User: The target is the ribosomal processing cysteine protease Prp. Where does this minibinder sit on it?

Target: MIRVTIEREADGRIRAFTMEGHAHFAKRGQDIVCAGASAVSFGTINAIETLIGVSPHVSLGKDGGYLRCELPKLEGAAAEKVQLLLEAMVVSLKTIERDYGTFIRVTSI

Starting binder: HHLSPSEERRKTRKELFKRMVNALEVLAKALKEALEEGDSPKRIEFIKNLARELVASVKAFYKNLEDPDEEDVKKYKKYVEELEKLLESN

Folding the sequences together gives this model.
Amino acid sequence: MIRVTIEREADGRIRAFTMEGHAHFAKRGQDIVCAGASAVSFGTINAIETLIGVSPHVSLGKDGGYLRCELPKLEGAAAEKVQLLLEAMVVSLKTIERDYGTFIRVTSI
Amino acid sequence: HHLSPSEERRKTRKELFKRMVNALEVLAKALKEALEEGDSPKRIEFIKNLARELVASVKAFYKNLEDPDEEDVKKYKKYVEELEKLLESN
Repeated sequence: MIRVTIEREADGRIRAFTMEGHAHFAKRGQDIVCAGASAVSFGTINAIETLIGVSPHVSLGKDGGYLRCELPKLEGAAAEKVQLLLEAMVVSLKTIERDYGTFIRVTSI
Repeated sequence: HHLSPSEERRKTRKELFKRMVNALEVLAKALKEALEEGDSPKRIEFIKNLARELVASVKAFYKNLEDPDEEDVKKYKKYVEELEKLLESN
């Protein structure tokens, strides 16, 4: 099972997200869902860097079973744009979870 | 010695690229198998949509990637070509 944890501040702004779980020993369906969740999350990180010019801090595990993305403190329009991209990512991941909830779980903390 | 922030970012981006390329491989094999076995249209379209999204993202990422590992570049080119062919088939 792939676990996505969305870390929010008291005002609801996303400050970090963590994706963990291992596709190498998963059922056939989990491999596809893992690749899809990776596409959404990597695409969002790339969009934040390319479109807004903000470099999140990304931590990776050895076997591809762990990704953590932490945002720097941001203000103004850059902060609002980054939050829009992150909320779009959450919507996409929850859409996958709705259809494939035995393979992926999205939780906010 | 500590790597500078830009050197650590470059190393992390190279590892991200490796993970994107591994995901390309997974989707290419899954789509080929689904088409050959005649899986449901809904499952085939799900895999196709994920593949389209990943191919676009990895191409954009590769365009700005510094000093990628040659092994990862070879896999990138192979599986993008394979996926683009599979996505165009009826």

Advisor: Two binder helices cover a largely helical site, including target Ile32, Ala35, Ala39 and Phe42, with Val58 and Leu60 on a neighboring strand. Every structure and binding outcome here is computed rather than measured.

User: What happens with binder Arg9 to His, Arg19 to Leu, Met20 to Val and Leu27 to Tyr?

Advisor: Arg9 grazes target Ser55, Met20 meets target Phe42, and Leu27 meets target Ala35. Arg19 lies against target Phe42, Leu60 and Gly64, hydrogen bonding to the backbone at Gly61 and Tyr66. Computed binding drops sharply, with no reliable placement. Leucine cannot make those hydrogen bonds, which may contribute.

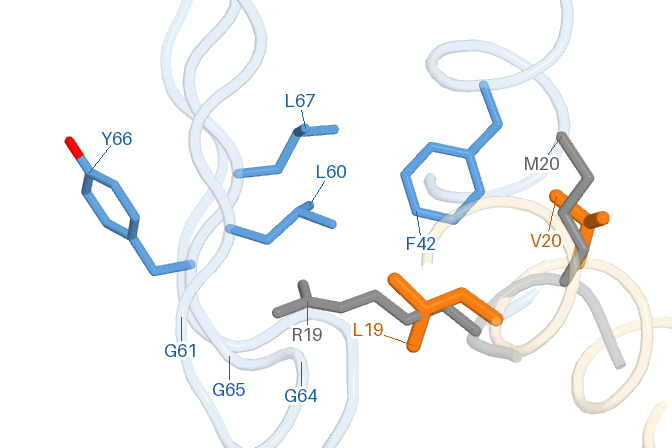
Arg19 to Leu and Met20 to Val near target Phe42 and Tyr66, with old side chains gray, new ones orange and target residues blue. Throughout, dashed lines are the polar contacts of just the one model drawn; the description keeps to bonds found in a majority of the models.

User: And Ala23 to His?

Advisor: Ala23 rests on target Ala35. The substitution is predicted to be harmless. Histidine adds target Cys34, Phe42 and a hydrogen bond to Ser38, but binder Glu37 loses its salt bridge to target Arg28, perhaps offsetting that. The parent sequence stays.

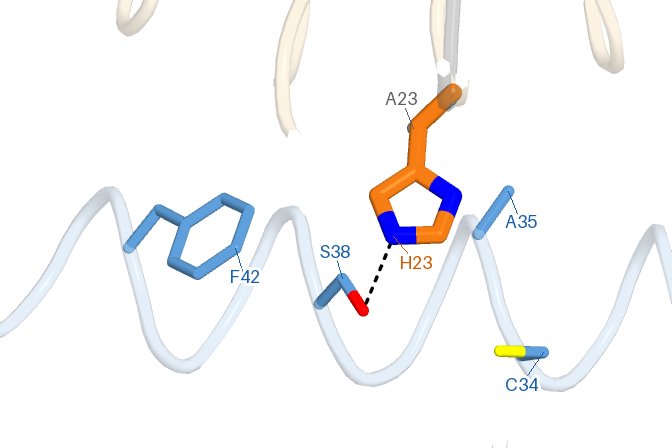
Ala23 to His beside target Cys34, Ala35, Ser38 and Phe42.

User: Thr12 to Ile, Leu54 to Tyr and Phe61 to Tyr?

Advisor: These touch target Val58, Ala39 and Asn46, respectively. The predicted effect is strongly negative, and the variant's position is uncertain. Tyrosine may be too bulky opposite target Ala39.

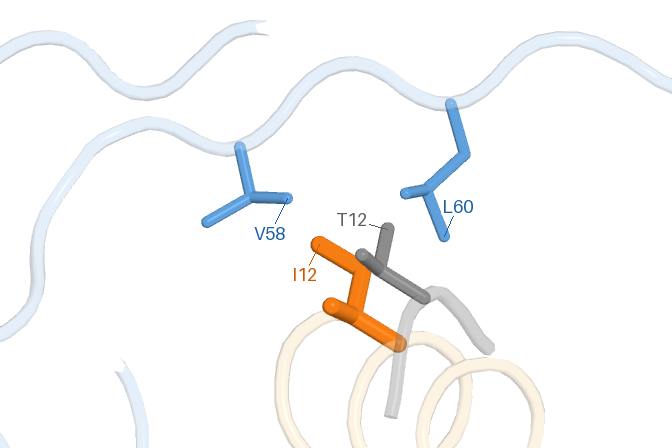
Thr12 to Ile near target Val58 and Leu60.

User: What about Glu8 to Arg, Leu27 to Phe, Lys42 to Glu and Arg43 to Glu?

Advisor: Glu8 and Lys42 lack steady partners, Leu27 touches target Ala35, and Arg43 sits near the like-charged target Arg28. Computed binding goes down. No dependable arrangement emerges to explain why, though phenylalanine could crowd target Ala35.

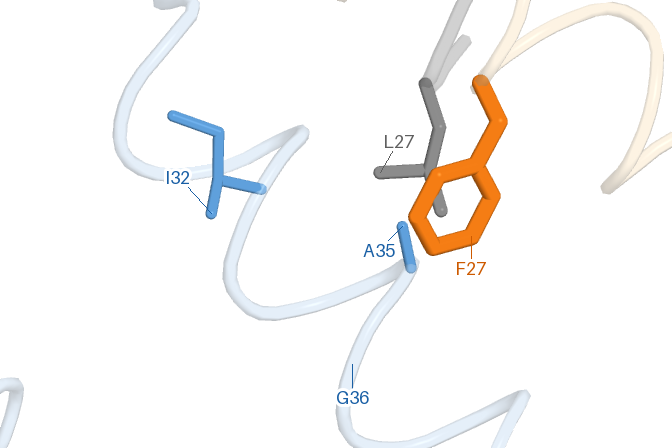
Leu27 to Phe near target Ile32, Ala35 and Gly36.

User: Arg19 to Lys, Leu27 to Lys and Phe46 to Asp?

Advisor: Arg19 bonds to the target backbone, Leu27 covers target Ala35, and Phe46 contacts target Ile32 and Tyr100. This variant is far less likely to bind, by the model, and has no settled pose. Burying charges against nonpolar surface is probably costly.

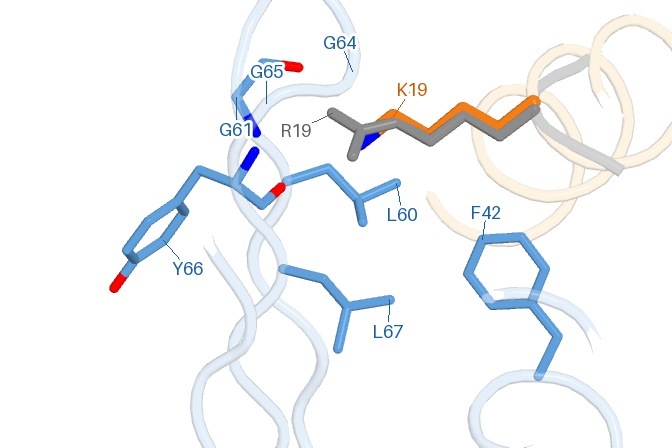
Arg19 to Lys, overlaid on the earlier pose, near target Phe42 and Tyr66.

User: Leu16 to Met?

Advisor: Leu16, in the first helix, leans on target Phe42 and Leu60. The substitution is predicted to strengthen binding and enters the parent sequence. Methionine keeps target Phe42 and trades Leu60 for Ile45, suggesting that a flexible, unbranched chain fits this hydrophobic patch better.

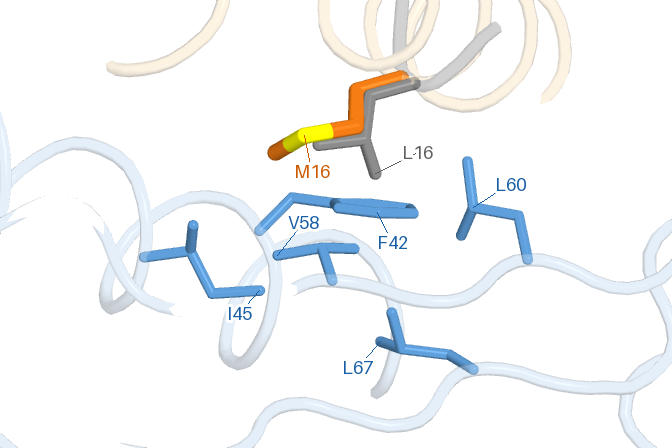
Leu16 to Met among target Phe42, Ile45 and Leu60.

User: How does Ala23 to His fare alongside Met16?

Advisor: Ala23 still touches target Ala35. Computed binding is essentially unchanged, so alanine stays. Histidine again hydrogen bonds to target Ser38, while binder Val26 loses target Ala35 and other contacts form, possibly an even trade.

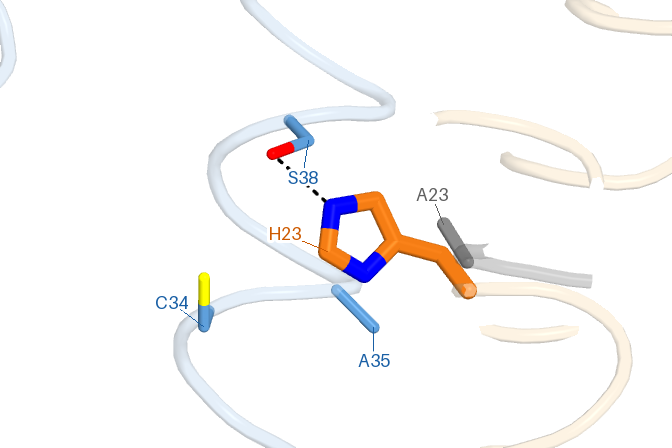
Ala23 to His near target Cys34, Ala35 and Ser38.

User: Arg19 to Glu, Ile47 to Met, Glu53 to Leu and Phe61 to Ala?

Advisor: Arg19 holds the target backbone, and the others touch target Ile32, Val40 and Asn46, respectively. The set is predicted to be harmful. Glu19 hydrogen bonds to target His22 but loses the backbone bonds, and Ala61 hardly reaches target Asn46. Those losses may dominate, even though Met47 keeps target Ile32 and Leu53 adds target Ala39.

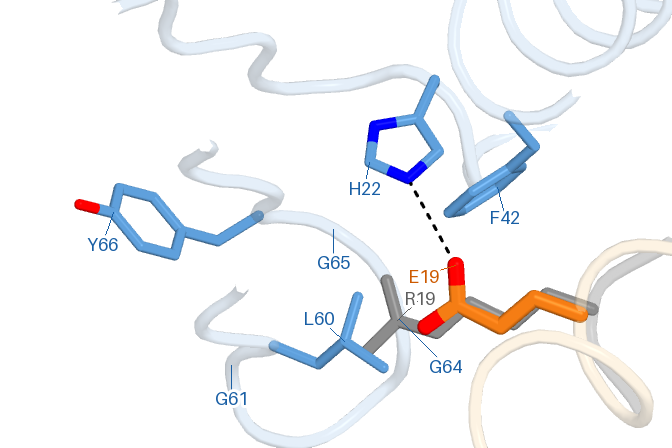
Arg19 to Glu near target His22, Phe42 and Tyr66.

User: Arg13 to Met, Arg19 to His and Ser57 to Thr?

Advisor: Arg13 forms a salt bridge with target Glu49, Arg19 reaches the target backbone, and Ser57 brushes target Gly43 and Asn46. Computed binding falls steeply, leaving no trustworthy pose. Losing both arginines' polar interactions is a plausible cause.

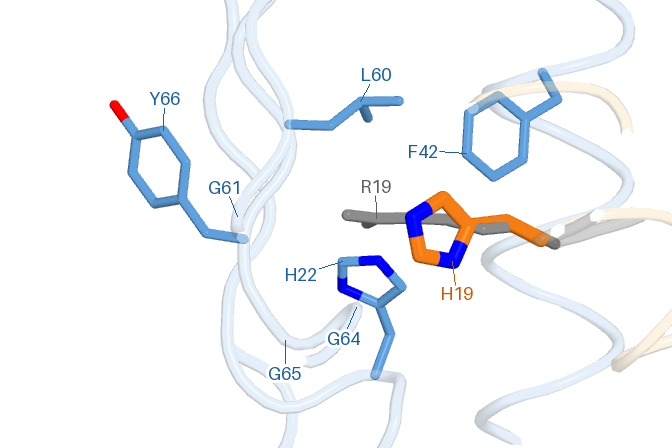
Arg19 to His near target Phe42, Gly61 and Tyr66.

User: Arg43 to Ala?

Advisor: Arg43 only skims target Gly29, Ile32 and Tyr100. The predicted effect is neutral, and the parent sequence stays. Alanine has no steady partner, while binder Glu33 and Asp39 engage target Arg28. This arginine seems dispensable.

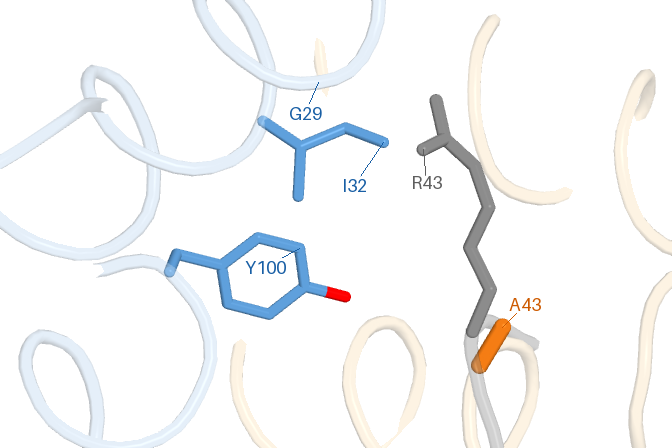
Arg43 to Ala near target Gly29, Ile32 and Tyr100.

User: Arg13 to Lys, Glu15 to Trp and Arg19 to Met?

Advisor: Arg13 pairs with target Glu49, while Glu15 and Arg19 both touch target Leu60. These substitutions are predicted to weaken binding greatly. The model cannot place the variant reliably, perhaps partly because methionine lacks arginine's hydrogen bond donors.

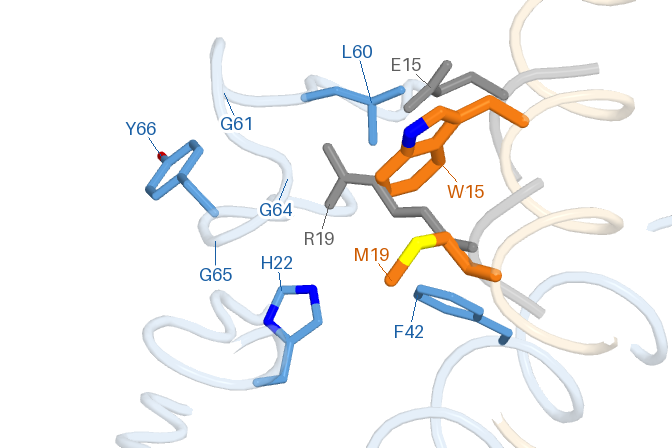
Arg19 to Met and Glu15 to Trp near target Phe42 and Leu60.

User: Met16 to Trp, Ala23 to Phe, Lys42 to His and Leu54 to Ile?

Advisor: Met16 contacts target Phe42 and Ile45, Ala23 and Leu54 meet target Ala35 and Ala39, and Lys42 now pairs with target Asp99. The predicted effect is very negative, with no clear docking. Two large rings may overfill the interface.

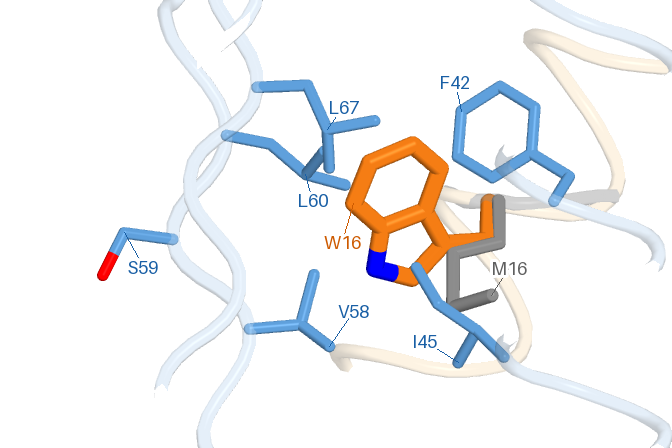
Met16 to Trp, overlaid on the earlier pose, near target Phe42 and Ile45.

User: Glu15 to Gln, Arg43 to Leu, Ala60 to Asn and Tyr76 to Met?

Advisor: Glu15 touches target Leu60, Arg43 skims the surface around target Ile32, Ala60 grazes target Asn46, and Tyr76 has no steady target contact. Computed binding goes up, and all four are kept. Gln15 retains target Leu60, Asn60 edges toward target Thr50, Leu43 makes only glancing contact, and Met76 stays unengaged. Binder Glu33 and Asp39 pick up target Arg28, but that also happens with the neutral Arg43 to Ala, so the contacts don't clearly explain the gain.

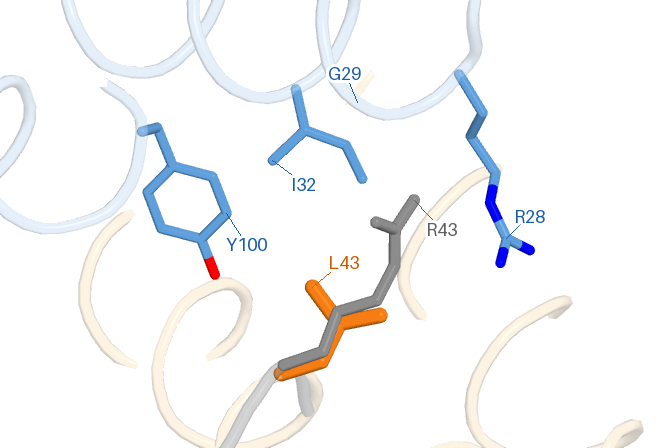
Arg43 to Leu near target Arg28 and Tyr100.

User: And Ala23 to His on this parent sequence?

Advisor: Ala23 again sits on target Ala35. Here the substitution is predicted to be harmful. Histidine still bonds to target Ser38, though without touching Cys34. That bond brings no predicted gain in any background, perhaps because accommodating the ring has a cost.

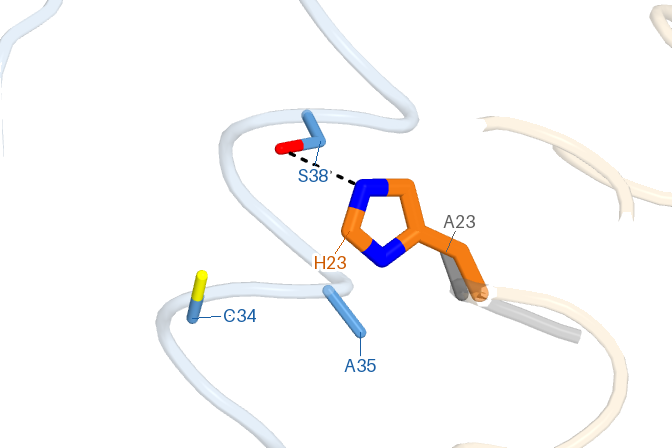
Ala23 to His beside target Ala35 and Ser38.

User: Arg9 to His, Arg19 to Pro and Met20 to Ile?

Advisor: Arg9 now bonds to target Glu49 and Ser55, while Arg19 and Met20 lie on target Phe42. Modelled binding becomes much less likely, and the pose is unresolved. Proline probably disturbs the first helix, besides removing the bond to target Tyr66.

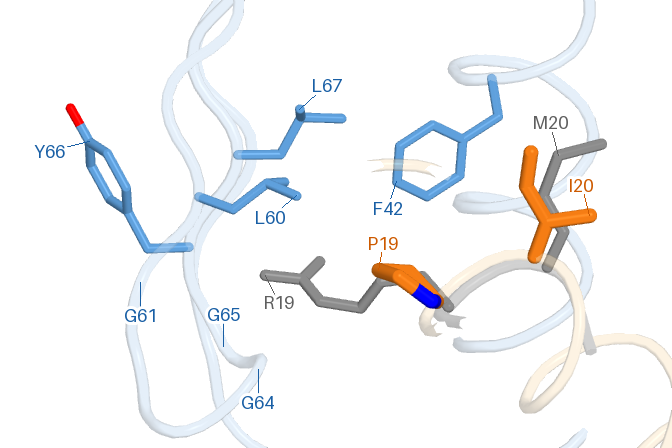
Arg19 to Pro and Met20 to Ile near target Phe42 and Tyr66.

User: Ala30 to Gly, Leu50 to Ser and Glu53 to Leu?

Advisor: Ala30 touches target Ile32, Leu50 covers target Gly36, and Glu53 brushes target Val40. Computed binding rises sharply, and all three are carried forward. Leu53 settles on target Ala39 and Val40, while Gly30 and Ser50 make only light contact. Binder Val26, Lys42 and Phe46 gain packing against target Ile32, Asp99 and Val33, respectively. Smaller side chains may let the helices approach while leucine covers nonpolar surface. No substitution earns sole credit, and Leu53 also appears in an earlier losing variant.

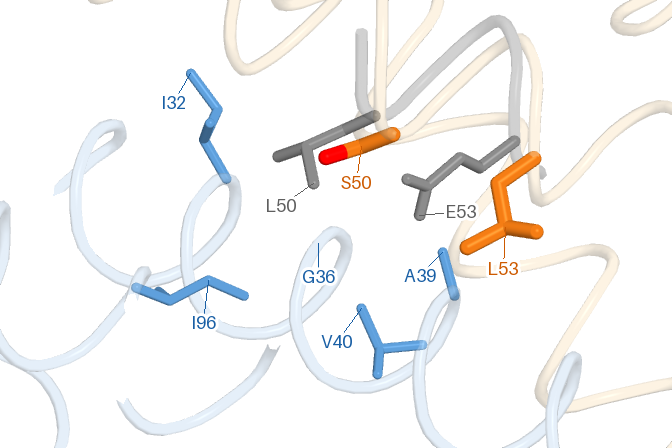
Leu50 to Ser and Glu53 to Leu near target Gly36, Ala39 and Val40.

User: Which design is best overall, and what does this target want?

Advisor: That variant is the best, predicted to bind far better than the start: HHLSPSEERRKTRKQMFKRMVNALEVLAKGLKEALEEGDSPKLIEFIKNSARLLVASVKNFYKNLEDPDEEDVKKMKKYVEELEKLLESN

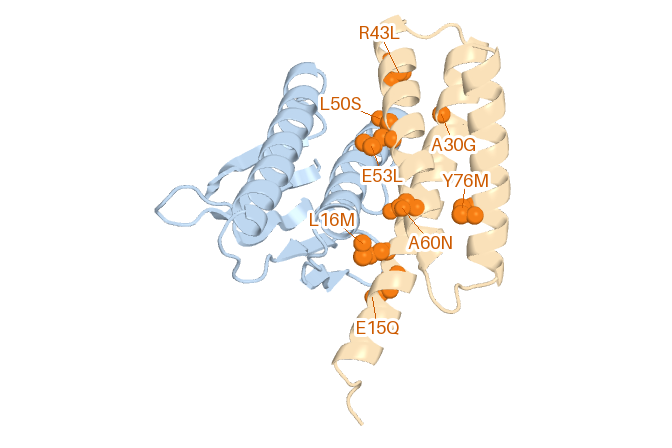
The final complex, with the target pale blue, the binder pale orange and changed side chains as orange spheres.

The predictions favor a hydrophobic core with polar edges. On the binder's first helix, that means flexible Met16 and Met20 against target Phe42, small Ala23 and aliphatic Leu27 over target Ala35, and Arg9 and Arg13 beside target Glu49. Arg19, which bonds to the target backbone, looks worth keeping: every variant replacing it fares worse, though none changes it alone.

On the second helix, they favor aromatic Phe46 near target Ile32 and Tyr100, and Leu53 and Leu54 over target Ala39, combined with small residues at binder positions 30 and 50. At the rim, binder Glu33 and Asp39 pair with target Arg28, and binder Lys42 with target Asp99.

The combined substitutions tentatively argue against large rings at binder positions 16, 23, 27 and 54, charges at 27 and 46, and proline within the first helix.